Designing an antibody Fv against a Paracoccaceae sulfurtransferase

This site posed a problem of mixed chemistry: a helix with greasy and charged side chains next to each other, bordered by loops bearing arginines and aromatic rings. A binder had to cover the nonpolar patches without stranding the polar groups between them. The target was a sulfurtransferase from a Paracoccaceae bacterium, possibly one domain of it. Every structure and effect described here was computed, not measured.

Target: MGNASGFCVTEALPQEAWSELSSRQSACLVDVRTKEEWTFVGVPNLESLGKKVIFVEWQEYPRMSYNPSFVDRLMEEIGEQPVDDLYFICRSGVRSMEAAHVVSSHLSSLGKKIRCVNVAEGFEGTLNMEKHRGGHSGWKARNLAWYQY

Starting Fv: VH: EVQLQESGPSLVKPSQTLSLTCSVTGDPIRIPEWSWIRKFPGNKLEYMGYIDDDGDTSYHPSLKSRISITRDTSKNQHYLQLSSVTTEDTATYYCANLYLDYWGEGTLVTVSA VL: DIVLTQSPATLSVTPGDSVSLSCRASQSIIVLLHWYQQKSHESPRLLIKYAAFSVSGIPSRFSGSGSGTDFTLSINSVETEDFGMYFCQQNYSRSQTFGGGTKLEIK

Computed backbone of the complex, before any changes:
């Protein structure tokens, strides 16, 4: 809940995000993980919804430093397409929350009313007691479409 | 609701190692990254470092040679060790999550001969 | 390290006054700046995240603004429970830092 300039970053569970992406033409999913994660872990698959995932790294491997081109690259990927909602996903919801706030502030400064939503639990979710992900939370555990190479 | 509680000795002698434990309860989502912060006399806060969900650490450069943050996920605990302490390490020590929106109550550690 | 300079160091006010606290970063941190309150004998409490976003449970009289290097925490109509220390903190770099603090005290 944010109230400066009337903007707020909200959260949605993976299933809620899927539902919105399915029903709203102007909703987009942005995966802010590293290129290495996309390559070796897998990515969300929106092909059945007729949509593409936008891929822009929030932080870059190996040092996980902030990507200074993040906002510019995201705006480039959106281009002129009509977008009302941006859903942000990362591994477990931490990086995507930061990215959502930064993008929300940027869009507000441009006078754009685009809702930024963090996908809670992320793509893989959190570690269980055995240090495994993907079993009890996240996009994968919620049985939403995804693929890997 | 997430609750954090620091524990450990309140008095440590110079040149010894300060060891603190943070116990976490009420974490239904399991917050993946944990931090240690200290407050010096005179109200100065210093971010000491964190441990992420992969077990990788990041430390304040001035502490890098003396600090170790570790964890035991089976006990939902994480630990701070600070070696070779001096009186300048006297501070209230806090554990917190990554967003620094969940803080422990803090524990005052005095370094004195 | 990214240095956060808070001013003023001390601000003496009467309840009901509106005040602004300044935090200046030594380099741009975009909006990765957060505000905390710490009252005597309490742990810090997050007031404002990402420069301007409200935090659940925090009174609406607290608001934040700014981006880049200059940031402001505003308190509209200070109440007696608001007296204490206020800190800004950045997480733009892995070497996170806090500002030196502003003490808000009764005049």
């Amino acid at each position: 809940m944010g109230n400066a300039s009337g903007f707020c970053v909200t959260e949605a569970l993976p299933q809620e995000a899927w539902s919105e992406l399915s029903s709203r033409q102007s909703a987009c999913l942005v995966d802010v993980r590293t290129k290495e994660e996309w390559t070796f872990v897998g990515v969300p698959n929106l092909e059945s919804l007729g949509k593409k995932v936008i891929f822009v790294e929030w932080q870059e491997y190996p040092r996980m430093s902030y990507n200074p081109s993040f906002v510019d690259r995201l705006m480039e990927e959106i281009g002129e397409q009509p977008v009302d909602d941006l859903y942000f996903i990362c591994r477990s919801g931490v990086r995507s929350m930061e990215a959502a706030h930064v993008v929300s502030s940027h869009l507000s400064s441009l006078g754009k009313k685009i809702r930024c939503v963090n996908v809670a639990e992320g793509f893989e979710g959190t570690l269980n007691m055995e240090k495994h992900r993907g079993g009890h939370s996240g996009w994968k555990a919620r049985n939403l479409a995804w693929y890997q190479y | 609701e997430v609750q954090l509680q620091e524990s450990g000795p309140s008095l440590v002698k110079p040149s010894q190692t300060l060891s603190l434990t943070c116990s976490v309860t009420g974490d239904p989502i399991r917050i993946p990254e944990w931090s240690w912060i200290r407050k010096f006399p005179g109200n100065k806060l210093e971010y000491m470092g964190y441990i992420d969900d992969d077990g990788d650490t990041s430390y304040h450069p001035s502490l890098k040679s003396r600090i170790s943050i570790t964890r035991d996920t089976s006990k939902n605990q994480h630990y701070l060790q600070l070696s070779s302490v001096t009186t300048e390490d006297t501070a209230t020590y806090y554990c917190a999550n990554l967003y620094l929106d969940y803080w422990g109550e803090g524990t005052l550690v005095t370094v004195s001969a | 390290d990214i240095v956060l300079t808070q001013s003023p160091a001390t601000l003496s006010v009467t309840p009901g006054d509106s005040v602004s606290l300044s935090c200046r970063a030594s380099q741009s941190i975009i909006v990765l700046l957060h505000w905390y309150q710490q009252k005597s004998h309490e742990s810090p409490r997050l007031l404002i995240k990402y420069a301007a976003f409200s935090v659940s449970g925090i009174p609406s009289r607290f608001s934040g603004s700014g981006s880049g290097t200059d940031f402001t925490l505003s308190i509209n109509s200070v109440e007696t429970e608001d007296f204490g220390m206020y800190f800004c903190q950045q997480n733009y770099s892995r070497s996170q830092t806090f500002g030196g603090g502003t003490k808000l005290e009764i005049k």

H: and L: mark the binder's heavy and light chains, and unprefixed residues belong to the target. Numbering runs sequentially along each chain, without an antibody scheme. Each trial was built on, and compared with, the best design so far.

Trial 1, L:L32A in CDR-L1, was predicted to bind far worse. The leucine had rested against V102 on the helix, and the alanine variant could not be placed reliably. A methyl group probably left too much of that space empty.

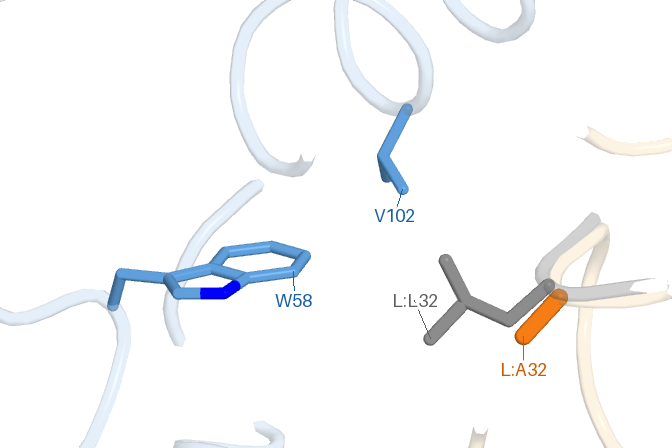
L:L32A near W58 and V102, with the old side chain gray, the new one orange and target residues blue. Only one of the repeated predictions is pictured each time, with dashes for its possible hydrogen bonds; the text follows the consensus of the predictions, so the two can differ.

Trial 2, H:D53W + L:Y50D, also gave far worse predicted binding, with no dependable pose. H:D53 in CDR-H2 had formed a salt bridge with R133, while L:Y50 in CDR-L2 lay against E98 and H101. Losing the charge pair or putting an acid beside E98 could each have been responsible.

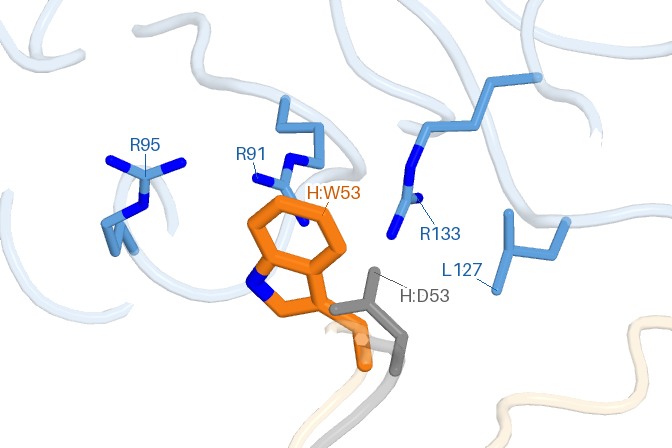
H:D53W near R91, R95, L127 and R133.

In trial 3, H:D53F + L:A52V was predicted to bind far worse. Phenylalanine could not replace the salt bridge to R133, and valine added bulk where L:A52 had grazed A4. The pose was too uncertain to separate these effects.

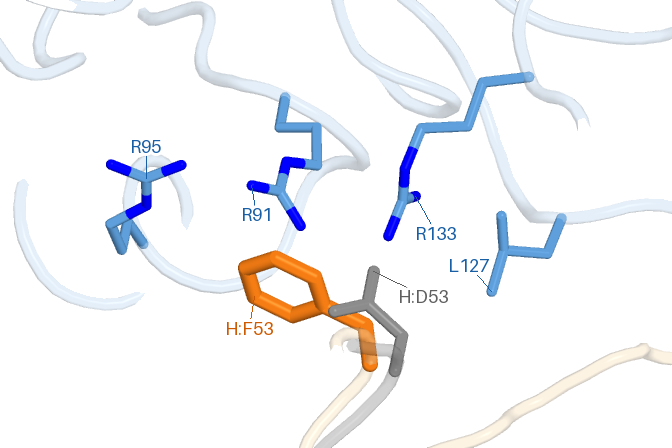
H:D53F near R91, R95, L127 and R133.

Trial 4, H:L100R in CDR-H3, was predicted to bind far better and was kept. The leucine had no consistent partner, whereas the arginine just reached E11. Charge attraction may have helped, but so light a touch hardly explained the gain, especially as H:L98 left V94 and L:R94 lost its hydrogen bond to the R63 backbone.

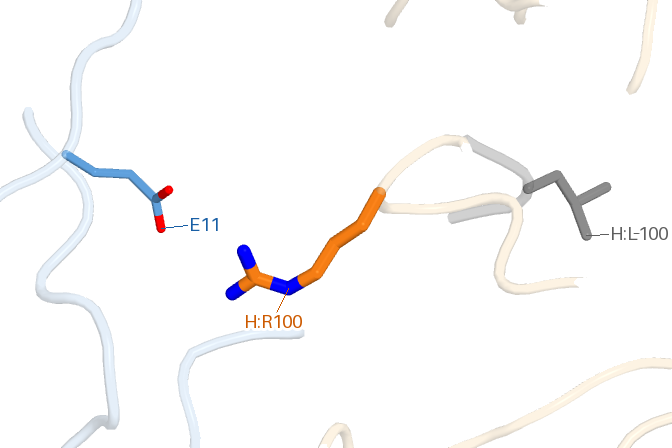
H:L100R beside E11.

Predicted binding fell sharply in trial 5, H:P32L + L:N91S, and the pose became unreliable. The CDR-H1 proline had brushed S92, V94 and T126, and the CDR-L3 asparagine had hydrogen-bonded to E98. Leucine may have altered the loop's shape, or serine may have been too short.

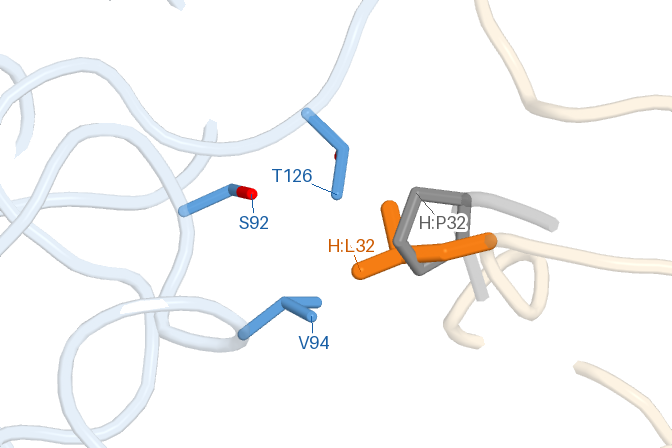
H:P32L near S92, V94 and T126.

Trial 6, H:E33I + L:R94K, was predicted to bind better, and both mutations were carried forward. H:E33 had made no steady contact, but isoleucine settled against V94, a natural hydrophobic pairing. Neither arginine nor lysine at L:94 engaged the target consistently. The new packing was a plausible cause, though it was not tested alone.

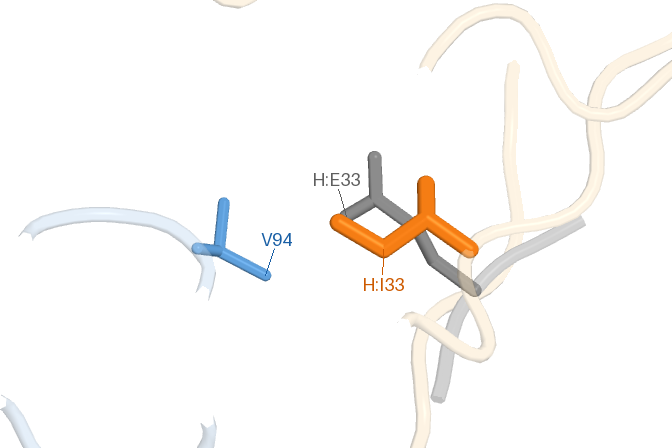
H:E33I beside V94.

With L:Y50H, trial 7 was predicted to bind far worse. The tyrosine had covered M97, E98 and H101, and the histidine variant yielded no trustworthy pose. The smaller, more polar ring was presumably a poor cover for this stretch of helix.

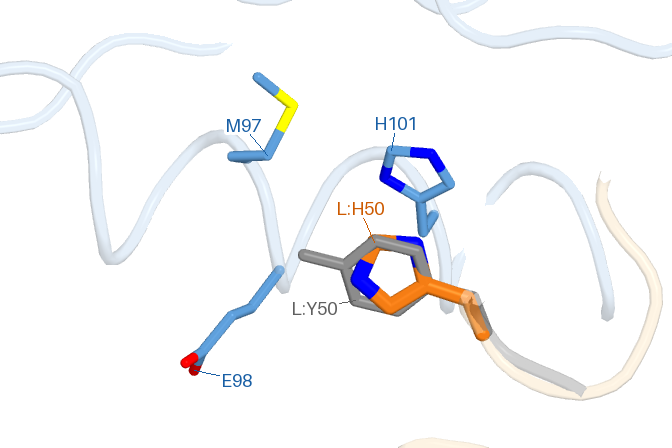
L:Y50H near M97, E98 and H101.

Trial 8 made H:Y99I, which was predicted to bind worse. The CDR-H3 tyrosine had pressed against V94, but isoleucine only skimmed it, and L:F53 lost contact with C8. The ring's reach seemed to matter more than hydrophobicity alone.

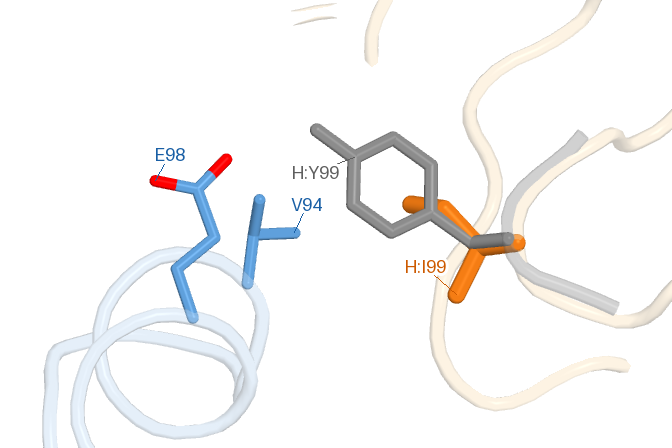
H:Y99I near V94 and E98.

For trial 9, L:F53K, the prediction was far worse binding. The phenylalanine had bridged F7, C8 and V9 near the N-terminus and H101, S104 and S105 on the helix. Lysine instead hydrogen-bonded to S104 and the F7 backbone, while L:Y50 came away from E98. Those bonds apparently could not repay the loss of broad aromatic packing.

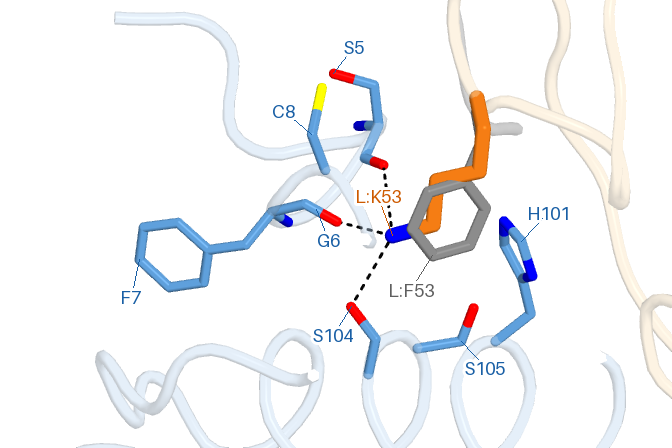
L:F53K among F7, C8, H101, S104 and S105.

Trial 10, H:R100H + L:L32I, was likewise predicted to bind far worse. H:R100 by now formed a salt bridge with E11, which the shorter, mostly neutral histidine lost. At L:32, isoleucine contacted W58 and V102 in place of leucine's Y66 and E98. Either the missing charge or the altered branching could have hurt.

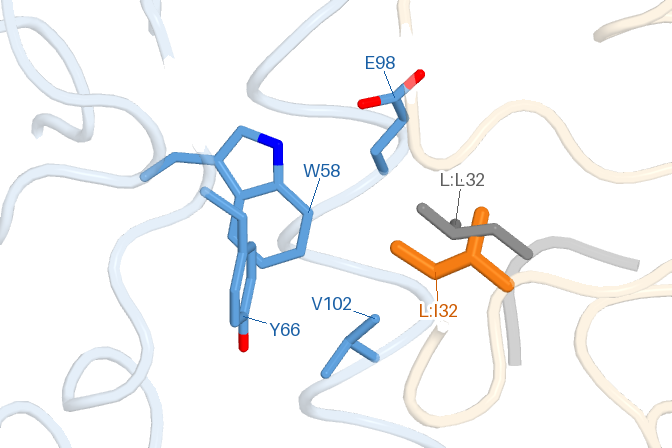
L:L32I among W58, Y66, E98 and V102.

In trial 11, H:I29V + H:D53S made predicted binding far worse. Valine lost the isoleucine's light touch on T126. The aspartate had lain against T126, hydrogen-bonded to the L127 backbone and paired with R133, whereas serine offered only a hydrogen bond to S92. New hydrogen bonds from L:N91 to Y66 and E98 did not compensate.

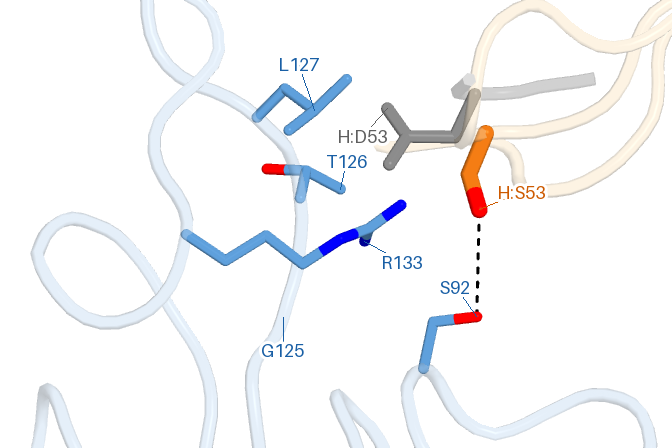
H:D53S near S92, T126, L127 and R133.

Trial 12, H:D53L + L:Y50N, was predicted to bind worse. Leucine kept none of the aspartate's contacts, and asparagine sat against V102 instead of spanning M97, E98 and H101. The binder adopted a different pose, which may be why the penalty was milder than in earlier trials at these positions.

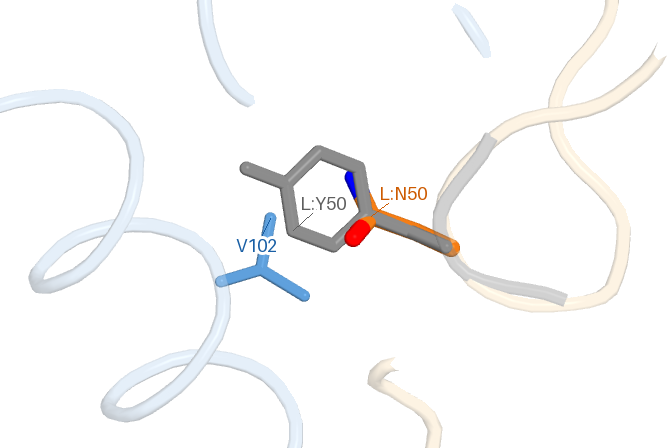
L:Y50N beside V102.

Trial 13 combined H:P32V + L:V31P and was predicted to bind far worse. Packing at H:32 moved from T126 to V94, while proline at L:31 kept the V102 contact. L:N91 gained a hydrogen bond to E98, but the L:Y92 backbone lost one to Y66. These exchanges did not clearly explain the drop, though removing or adding a proline may have reshaped either loop.

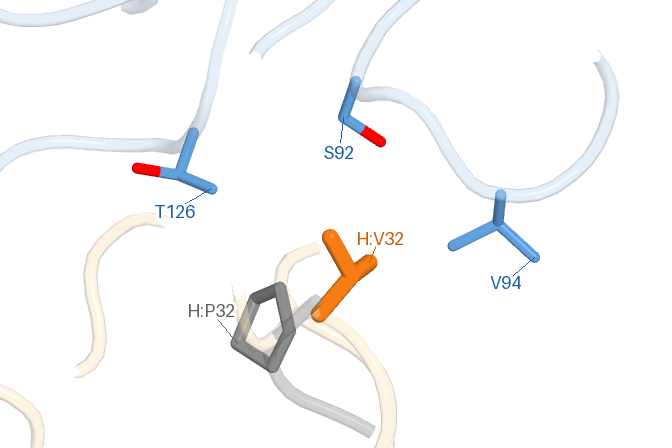
H:P32V near S92, V94 and T126.

Far worse binding was predicted for trial 14, H:D53S + L:A52I, which gave no credible pose. Serine again removed the charge facing R133, and isoleucine enlarged a position that had no steady contact. The aspartate was the likelier loss, but crowding could not be excluded.

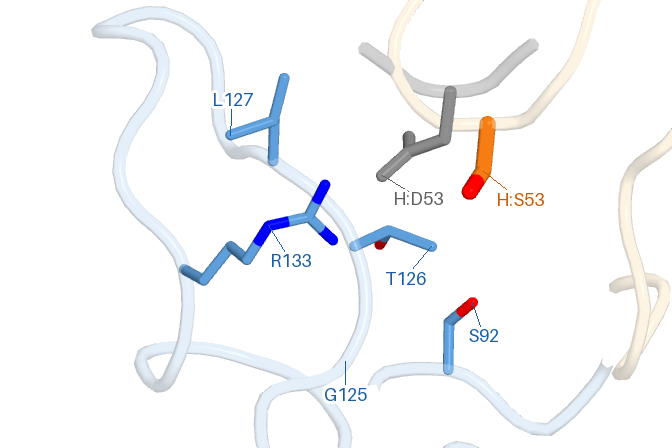
H:D53S near S92, T126, L127 and R133.

Trial 15, H:R30L + L:A52S, was predicted to bind better and became the best design so far. H:R30 had leaned on A120, whereas leucine lightly touched S92, A120, E121 and T126. The serine grazed A4, and H:I33 lost its packing on V94. These faint contacts did not account for the gain or show which mutation supplied it.

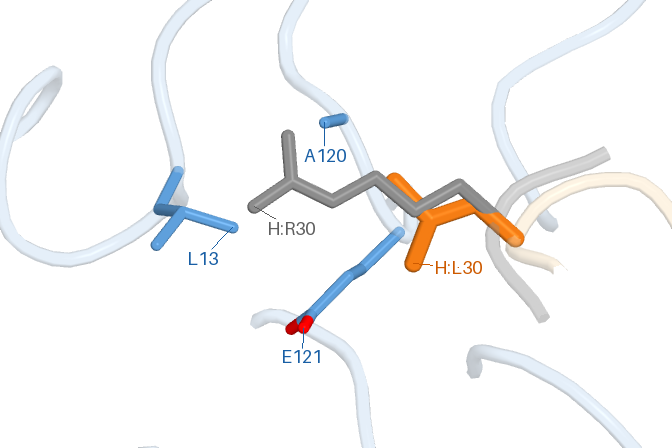
H:R30L near L13, A120 and E121.

In trial 16, L:L32N + L:F53S was predicted to bind far worse. Asparagine gave up the leucine's packing on Y66 and E98, only brushing Y66. Serine touched and hydrogen-bonded to H101 but abandoned C8, V9, S104 and S105, and H:D53 slipped off T126. Smaller polar groups again seemed poor substitutes for nonpolar bulk.

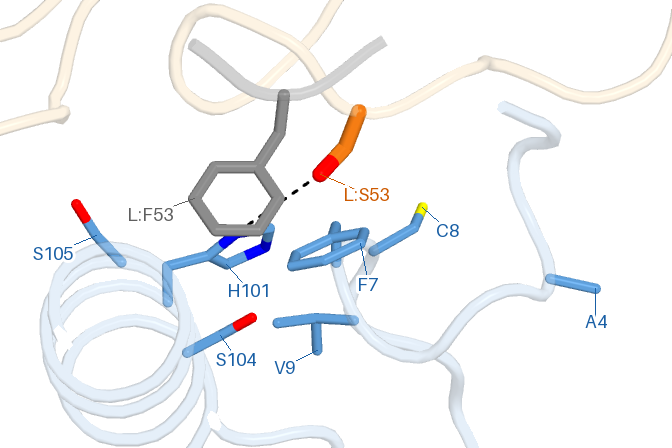
L:F53S near C8, V9, H101, S104 and S105.

Trial 17, L:V31I, improved predicted binding and was kept. Valine had contacted V102, while isoleucine reached H101 as well, and neighboring L:I30 gained packing on Y66. The extra carbon probably filled space along the helix while preserving the branched shape.

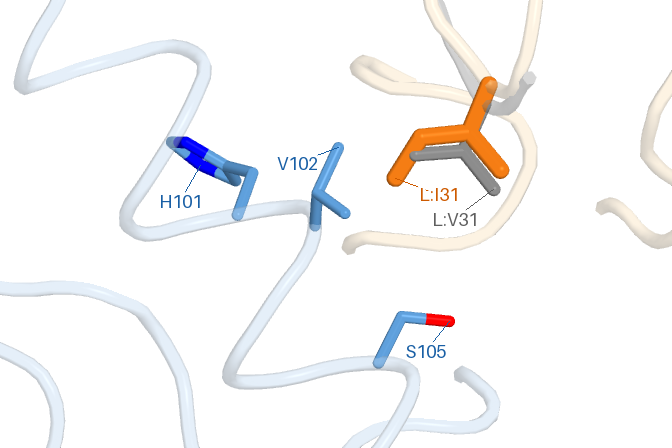
L:V31I near H101, V102 and S105.

That variant was the best overall, carrying H:R30L + H:E33I + H:L100R + L:V31I + L:A52S + L:R94K. It was predicted to bind far better than the starting Fv, with a confidently modelled interface.

Final Fv: VH: EVQLQESGPSLVKPSQTLSLTCSVTGDPILIPIWSWIRKFPGNKLEYMGYIDDDGDTSYHPSLKSRISITRDTSKNQHYLQLSSVTTEDTATYYCANLYRDYWGEGTLVTVSA VL: DIVLTQSPATLSVTPGDSVSLSCRASQSIIILLHWYQQKSHESPRLLIKYASFSVSGIPSRFSGSGSGTDFTLSINSVETEDFGMYFCQQNYSKSQTFGGGTKLEIK

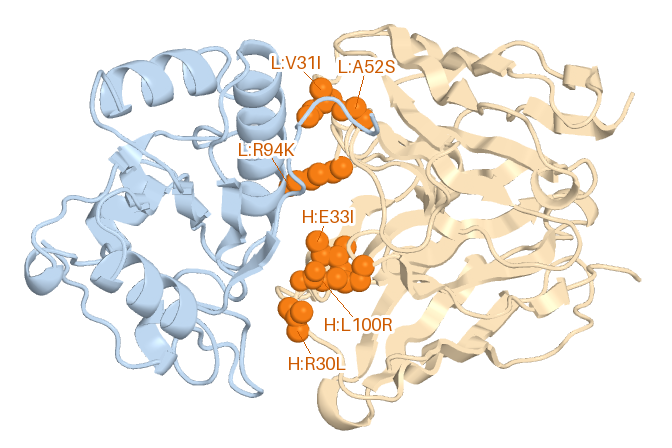
The final complex, with the target pale blue, the binder pale orange and side chains that differ from the start as orange spheres.

The predictions favored broad aromatic and aliphatic cover on the helix. That meant tyrosine at L:50 over M97, E98 and H101, phenylalanine at L:53 between the helix and the N-terminal segment, and tyrosine at H:99 on V94. Isoleucine suited L:31 against H101 and V102, and leucine suited L:32 against Y66 and E98. Each of these choices was supported by a single-mutation comparison. L:I30 and L:Y92 also met Y66, and H:I31 met V94, but these were never varied.

Around that core, the predictions favored complementary charges: arginine at H:100 for E11, and aspartates at H:53 and H:54 facing R133, with H:D54 also pairing with R91. The acids were less firmly established, because H:D53 was only changed alongside other mutations and H:D54 not at all. Proline at H:32, against T126, also looked worth keeping, again on paired evidence. The changes to avoid were shrinking the helix-facing side chains, trading their packing for isolated hydrogen bonds, and removing the charges that met the target's own.